Student: The target is an NAD(P)-binding domain-containing protein from Hypocreales, possibly just one domain of it: MHILLIGATGVNGQLILKSALANSHTVTALVRNPSSSSLPQDANLTTVSGSPTSQSDLEAALRSPRPPNAIIFALGHRRSGSSPFSSPEPDCPPDLFEASIQALISAIKTFNFTNPPKLVINSSQGVGPSWKSMAFPVRFIFSHSPAMRIGLADHARMDTIVRDSGLPFVLARPTGLVSGPAREVRVWPEDGKGAPWIATITRDSLAAWLVDAAEKDDWNGMAPVITN

The binder is a nanobody of 119 residues, starting from this sequence: QVQLQESGGGLVQAGGSLRLSCAASGTILNIALIGWYRQAPGKQREWVAGILSNGVTSYADFVKGRFTISRDNAKNTVFLQMNSLKPEDTAVYYCNRGRMSGGFKLEPWGKGTQVTVSS

Predicted structure:
């Protein structure tokens, strides 16, 4: 299938791109600065220069080289340092996800698809009813980190906008992201009930799962908590 | 690579006090969260108390008011002062650091320190 990837230069985005290409998909990647990006040269990869908050740039990405069947949204909030209590990066707006998903939905509606693409969203455990599924130490940190509170609130606004869009969607809620090989992914209800107390998923597992969610209809209209 | 070591457990009568120590092999200034957990025989490990690098503390409902967590940055040590101890507080107590680099992670559990409260 053809996939539009938003956030391709981030850690998760690069793994999603690798997984999509390995499964013989074609990808359009929207990147702010193509000349400085580390994305691979691949006949199945098209890069489009633009901002994820610009409706006109997103419209261009929807056309080139052809309209996508699915859109994988994998932007991230960044902090100025490695501490959870570090300030947000100054050039990362607190509404990055909200602004980007609004612009994307507007671009999709302006494009007037016969068959609208599925939105596959890299969301987060802790959004909505999944908050209580996080271990208390995790909630304790989130409650006292301004940057993490900003990120979680932005995820929550995006969640509402996606659900209200009328578009087909999957809102993936990955647990703690760790390094490691792709492994079997376990899927839990939207509130995370039954998931392990301190649950993790490898970034490679998440990437493969998001590509699988784009291909298959198993998760359409759902927001599952996912773990290894 | 900062390592944590629990100590200060022992046998005490109900109503008594103990002070647990969580000694670090290096500076604790940059450790986002140091927490105390406990495990009684036949029960799952549970949160007791925590302290963030910014000094904010939190306590489980069952121990609030009786226990006080504190940190001594000069000694690279976090303490749990336990007062008004009850037989129900009998457990192995563990300290652990929480990390939020790419996700939440605890370090492998140490041996812990045994607290036994006699009636």
């Amino acid at each position: 299938m053809h996939i539009l990837l938003i956030g391709a230069t981030g850690v998760n985005g690069q793994l999603i791109l690798k997984s999509a290409l390995a499964n013989s998909h074609t990808v359009t990647a929207l990147v702010r600065n193509p000349s400085s990006s580390s994305l691979p040269q691949d006949a199945n990869l098209t890069t489009v220069s633009g901002s994820p908050t610009s409706q006109s740039d997103l419209e261009a990405a929807l056309r080139s080289p052809r309209p996508p069947n699915a859109i994988i949204f994998a932007l991230g909030h960044r902090r100025s340092g490695s501490s959870p209590f570090s300030s947000p990066e100054p050039d990362c707006p607190p509404d990055l996800f909200e602004a980007s998903i609004q612009a994307l939905i507007s671009a999709i509606k302006t494009f007037n698809f016969t068959n609208p693409p599925k939105l596959v969203i890299n969301s987060s455990q802790g959004v909505g009813p999944s908050w209580k599924s996080m271990a208390f130490p995790v909630r304790f940190i989130f409650s006292h980190s301004p940057a993490m509170r900003i990120g979680l609130a932005d995820h929550a606004r995006m969640d509402t906008i996606v659900r209200d869009s009328g578009l087909p969607f999957v809102l993936a809620r990955p647990t703690g992201l760790v390094s490691g090989p792709a492994r079997e992914v376990r899927v839990w209800p939207e509130d995370g009930k039954g998931a392990p107390w301190i649950a993790t998923i490898t970034r490679d597992s998440l990437a493969a799962w998001l590509v699988d969610a784009a291909e298959k209809d198993d998760w359409n209209g759902m927001a599952p908590v996912i773990t290894n | 690579q900062v390592q944590l070591q629990e100590s200060g457990g022992g046998l005490v009568q109900a109503g008594g006090s103990l002070r647990l120590s969580c000694a670090a092999s290096g500076t604790i200034l940059n450790i986002a969260l140091i927490g105390w957990y406990r495990q009684a025989p036949g029960k799952q490990r549970e949160w007791v108390a925590g302290i963030l690098s910014n000094g904010v503390t939190s306590y489980a409902d069952f121990v609030k008011g009786r226990f006080t967590i504190s940190r001594d940055n000069a000694k690279n040590t976090v303490f749990l002062q336990m007062n008004s101890l009850k037989p129900e507080d009998t457990a192995v107590y563990y300290c652990n650091r929480g990390r939020m680099s790419g996700g939440f992670k605890l370090e492998p559990w140490g041996k812990g320190t045994q607290v036994t409260v006699s009636s």

Where do the two meet?

Tutor: All structures and outcomes here are computed predictions, with no experimental check. Numbering runs sequentially along each chain, without an antibody numbering scheme.

The site is largely hydrophobic. A helical stretch of the target presents F136, P137, V138, F140, I141 and H144, with loop residues P84, F85 and I198 nearby. The binder covers this surface with A32 and L33 from CDR1, L52, V56 and S58 from CDR2, and M100, F104 and L106 from CDR3, joined by framework residues Y37 and W47. Binder G102 also forms a backbone hydrogen bond with L177, in a strand of the target.

Student: Taking that as the working design, what does F104L in CDR3 do?

Tutor: Predicted affinity falls. The phenylalanine lies against target P137, V138, I141 and I198, whereas leucine reaches only P137 and V138. Binder W47 also loses touch with target F140, and the hydrogen bond from binder G102 to target L177 disappears. Leucine is still hydrophobic, so the position probably depends on the ring's size and shape. F104 stays.

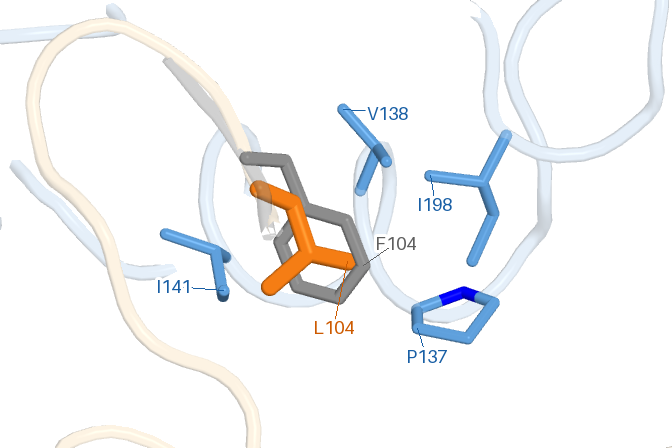
F104L beside target P137, V138, I141 and I198, with the old side chain in gray, the new one in orange and target residues in blue. Here and below, any dashes link polar atoms that lie close in one sampled model; some don't hold up in repeat predictions, and the text doesn't count them.

Student: What about L33I in CDR1?

Tutor: The variant scores about level with the working design. Both isomers contact target P137, F140 and I141, so moving the branch point appears to cover the same nonpolar patch equally well here. The edit is not adopted.

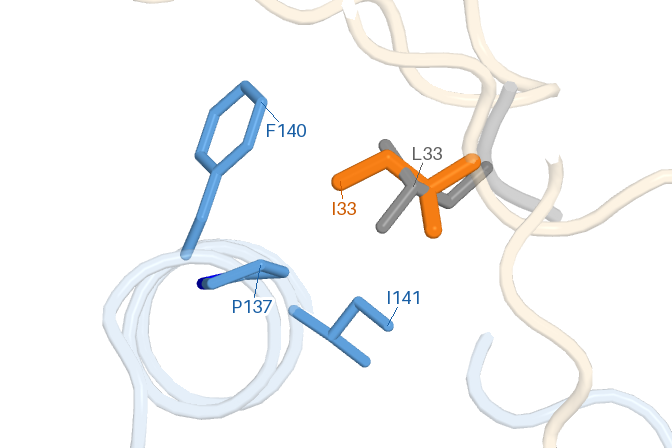
L33I with target P137, F140 and I141.

Student: How does F104H fare?

Tutor: Computed binding goes down sharply. The binder can no longer be placed reliably, so there are no new contacts to read. Histidine keeps a flat ring but is smaller and more polar, which plausibly suits the hydrocarbon side chains of target P137, V138, I141 and I198 poorly. The phenylalanine remains.

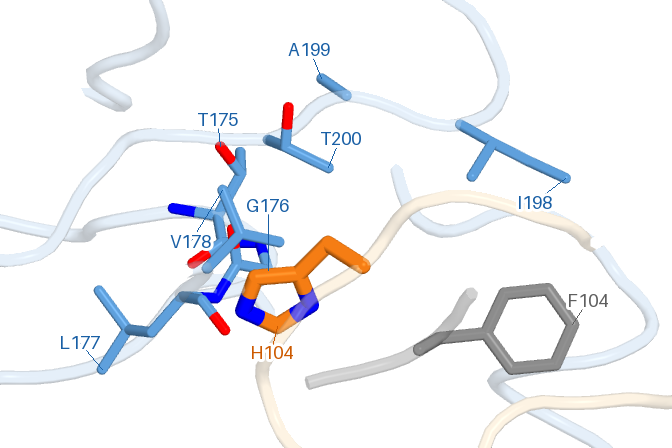
F104H, laid onto the working design's pose, with target residues including L177, V178, I198 and T200.

Student: And L52R, in CDR2?

Tutor: It is predicted to destabilize the complex severely, and is left behind. The leucine sits among the rings of target F85, F140 and H144, while the arginine variant has no dependable binding geometry. A likely reason is that a long, charged side chain is costly to bury among those rings.

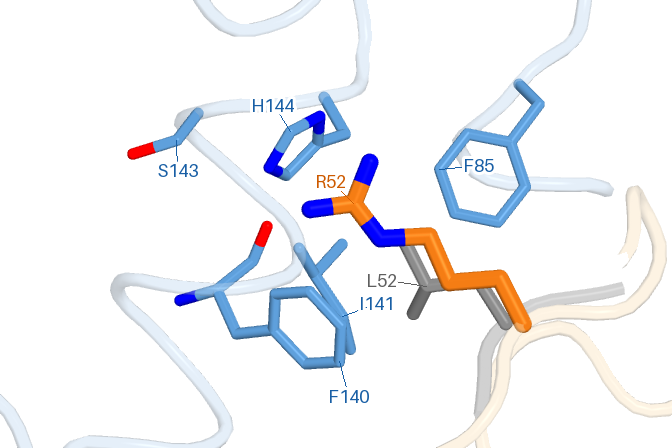
L52R, superimposed on the working design's pose, near target F85, F140, I141 and H144.

Student: What happens with G102M in CDR3?

Tutor: Predicted affinity hardly moves. The glycine's backbone hydrogen bond to target L177 gives way to a contact between methionine and target R203. The gain may offset the loss, or neither may matter much. The working design keeps G102.

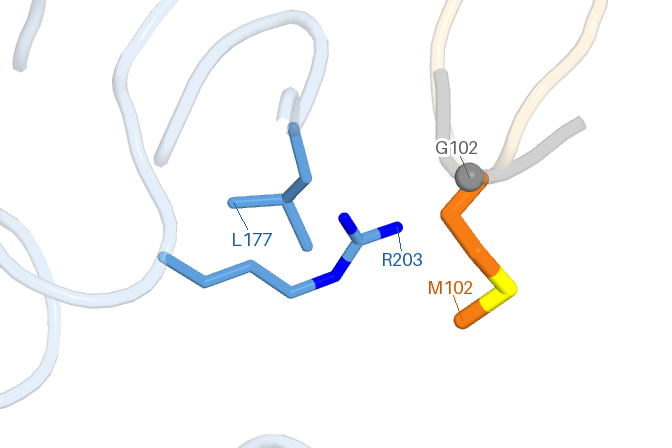
G102M with target L177 and R203.

Student: And next door, G103R?

Tutor: That is computed to be roughly neutral, and is not kept. The glycine only grazes target G176 and L177. Arginine rests against target G176 and V178, but the hydrogen bond between binder G102 and target L177 is lost. This looks like another even exchange along the strand.

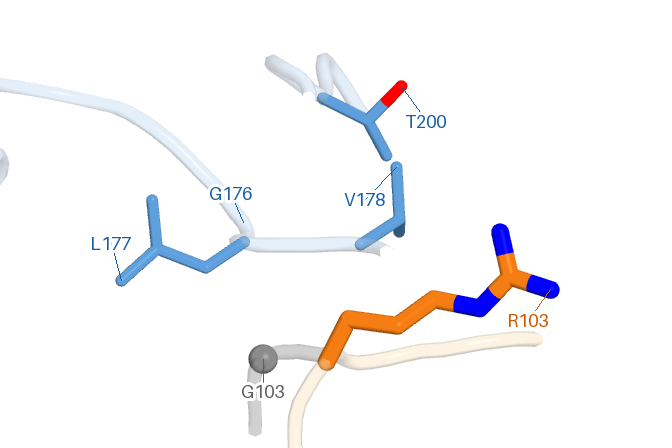
G103R alongside target G176, L177, V178 and T200.

Student: What do S58N in CDR2 and K105R in CDR3 do together?

Tutor: Predicted affinity rises, and both edits enter the working design. Asparagine meets target F136 and F140, as serine does. The lysine has no consistent partner, while arginine brushes target V178 and T200. The larger amide might cover the aromatic rings better, or the arginine's reach might help, but the edits arrive together and neither can take the credit.

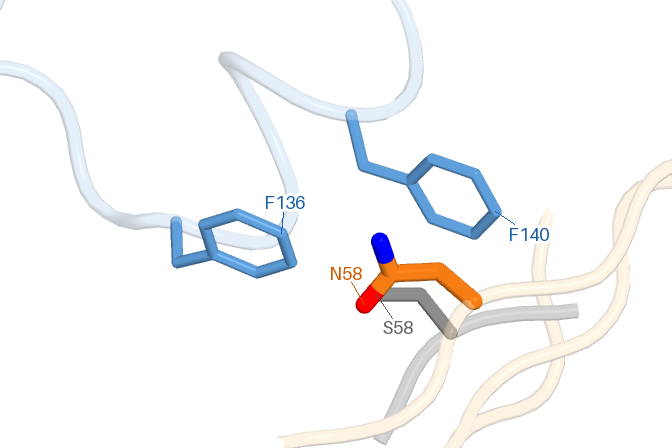
S58N with target F136 and F140.

Student: How about L52N with V56L, both in CDR2?

Tutor: This variant scores far below the working design, so neither edit is retained. Binder L52 and V56 share target F140 and H144, and L52 also meets target F85. With the edits, no trustworthy arrangement of the complex emerges. Putting a polar group in place of L52 is a plausible cause, in line with L52R, though the bulkier residue at 56 could contribute.

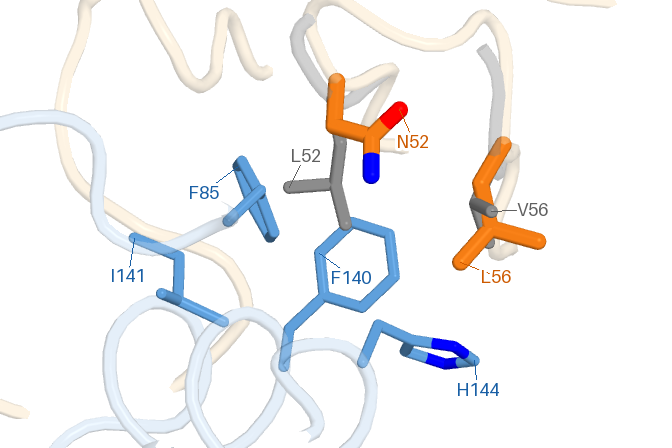
L52N and V56L, laid onto the working design's pose, with target F85, F140, I141 and H144.

Student: What does F104V give?

Tutor: A large fall in predicted affinity. The binder's placement becomes uncertain, so the explanation is an inference: valine is probably too short to span the space from target P137 and V138 to I141 and I198. That fits the milder loss with leucine, which is intermediate in size. F104 stays in place.

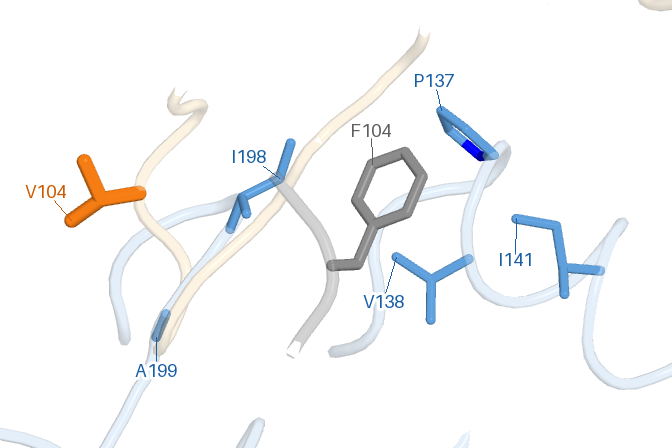
F104V, overlaid on the working design's pose, near target P137, V138, I141 and I198.

Student: And G103V?

Tutor: It is computed to be unfavorable, and glycine is kept. In the current working design, it is binder G103 that makes the backbone hydrogen bond to target L177. Valine trades that for contact with target G176 and V178, while binder M100 picks up target F142. Arginine is tolerated here in the earlier background, so bulk alone is an unlikely explanation. Valine's branching near the backbone may restrict the loop, or the glycine may matter more now that it holds the bond.

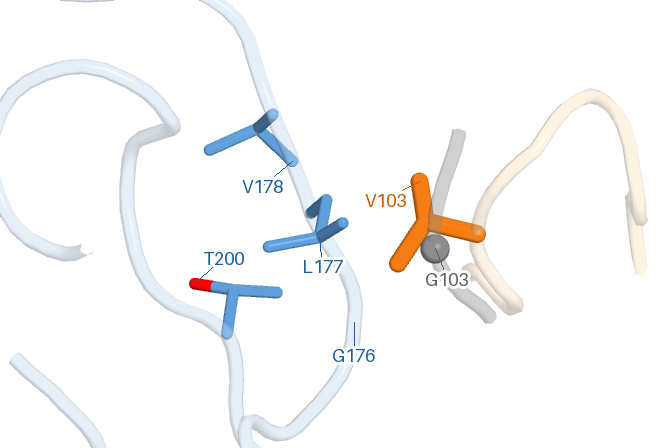
G103V beside target G176, L177, V178 and T200.

Student: What is the effect of T57I in CDR2?

Tutor: Computed binding goes up, and I57 joins N58 and R105 in the working design. Threonine and isoleucine both make only glancing contact with target F140, so the contacts do not explain the gain. An indirect effect on the neighboring binder residues V56 and N58 is possible.

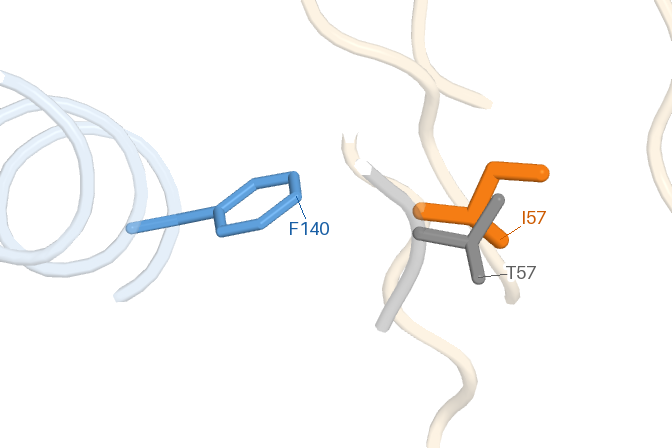
T57I with target F140.

Student: What about L29R in CDR1?

Tutor: Predicted affinity is essentially unchanged. Neither leucine nor arginine has a lasting contact with the target, which probably explains why a charge is tolerated here. The edit is not carried forward.

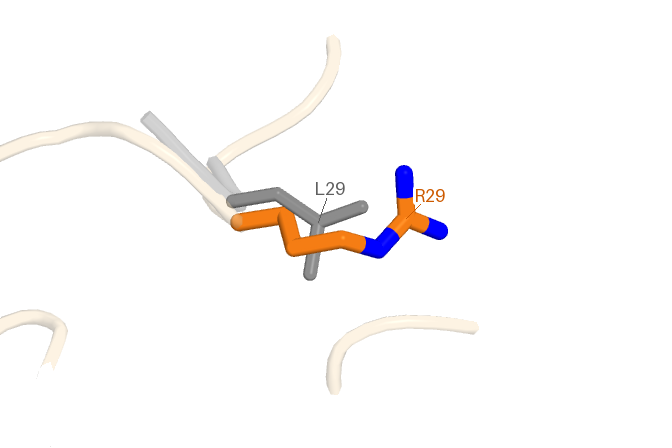
L29R, with no target residue close enough to be drawn.

Student: And S101D in CDR3?

Tutor: It scores about the same as the working design. Serine skims target L177, and aspartate has no regular partner, so that faint contact seems to be worth little. S101 remains.

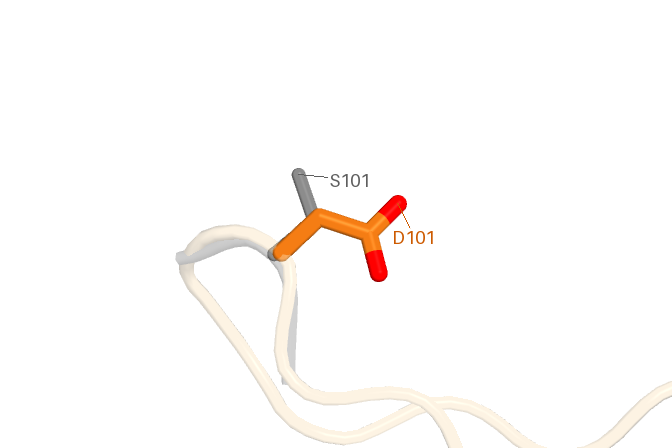
S101D, with no target residue near enough to show.

Student: How does L52E do when paired with V56I?

Tutor: The pair is computed to be strongly unfavorable and is dropped. The original residues together cover target F85, F140 and H144, while the variant's position is too uncertain to assign contacts. Burying a carboxylate there is probably expensive. V56I is not tested alone, but positive, neutral polar and negative replacements for L52 all accompany large predicted losses, which points to a need for a nonpolar side chain.

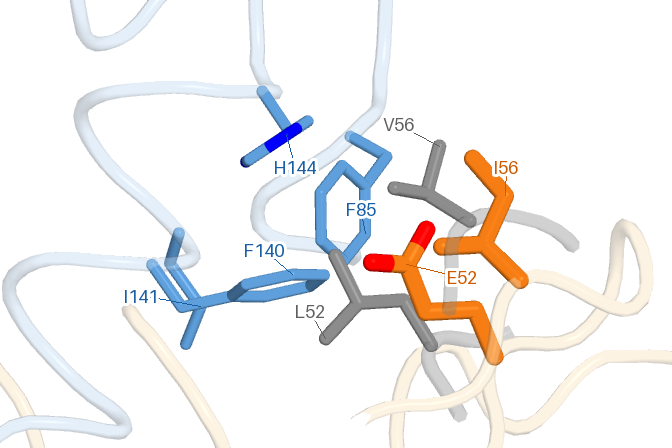
L52E and V56I, laid onto the working design's pose, with target F85, F140, I141 and H144.

Student: What does L33I do in the present working design?

Tutor: Here it is predicted to stabilize the complex, and it is adopted. Isoleucine keeps the leucine's contacts with target P137, F140 and I141, and binder L52 now reaches target I141 as well. The same edit is neutral without S58N, K105R and T57I, so its value seems to depend on the background, perhaps through a small shift in how the binder sits on the helix.

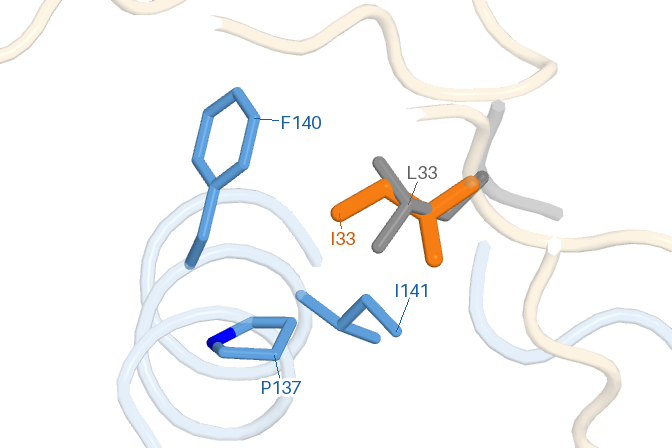
L33I next to target P137, F140 and I141.

Student: And E107D in CDR3?

Tutor: Computed binding holds steady. Neither acidic side chain engages the target consistently, so shortening it while keeping the charge appears to matter little. E107 stays.

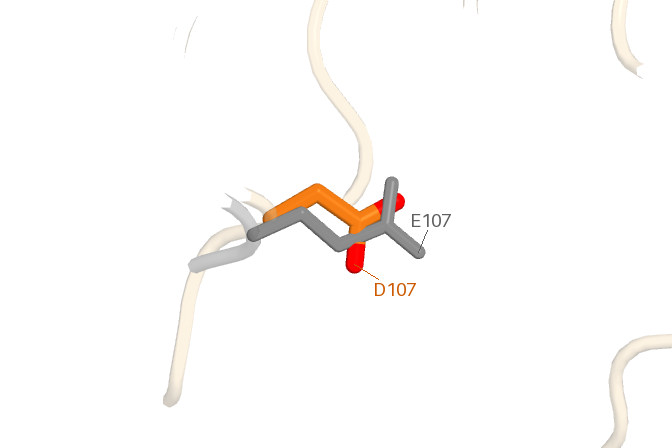
E107D, with no target residue within drawing range.

Student: Which design comes out best overall?

Tutor: The one carrying L33I, T57I, S58N and K105R, which scores far above the start and has a confidently predicted interface: QVQLQESGGGLVQAGGSLRLSCAASGTILNIAIIGWYRQAPGKQREWVAGILSNGVINYADFVKGRFTISRDNAKNTVFLQMNSLKPEDTAVYYCNRGRMSGGFRLEPWGKGTQVTVSS

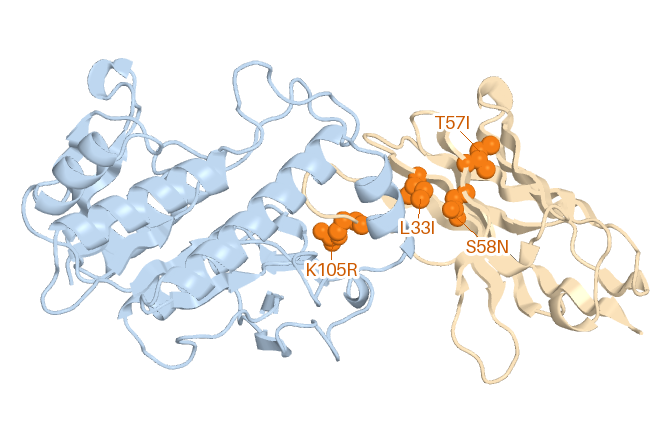
The whole final complex, with the target in pale blue, the binder in pale orange and the side chains that differ from the start as orange spheres.

Student: So what does this target want from a binder?

Tutor: The predictions favor close, nonpolar coverage of the target's helical patch and nearby loops. The clearest preferences are a large hydrophobic ring at binder position 104, spanning target P137, V138, I141 and I198, and a nonpolar residue such as leucine at 52, among target F85, F140, I141 and H144. Binder A32, Y37, W47, N54, V56, M100 and L106 extend that surface, though no variant isolates their contributions.

They also favor isoleucine at binder position 57, the pair N58 and R105, and isoleucine at 33 once those are present. Glycine suits position 103, where its backbone bonds to target L177.

The edits they argue against are smaller or more polar residues at 104, charged or polar ones at 52, and valine at 103. The changes tried at binder positions 29, 101 and 107, which have little or no contact with the target, leave predicted affinity about where it is.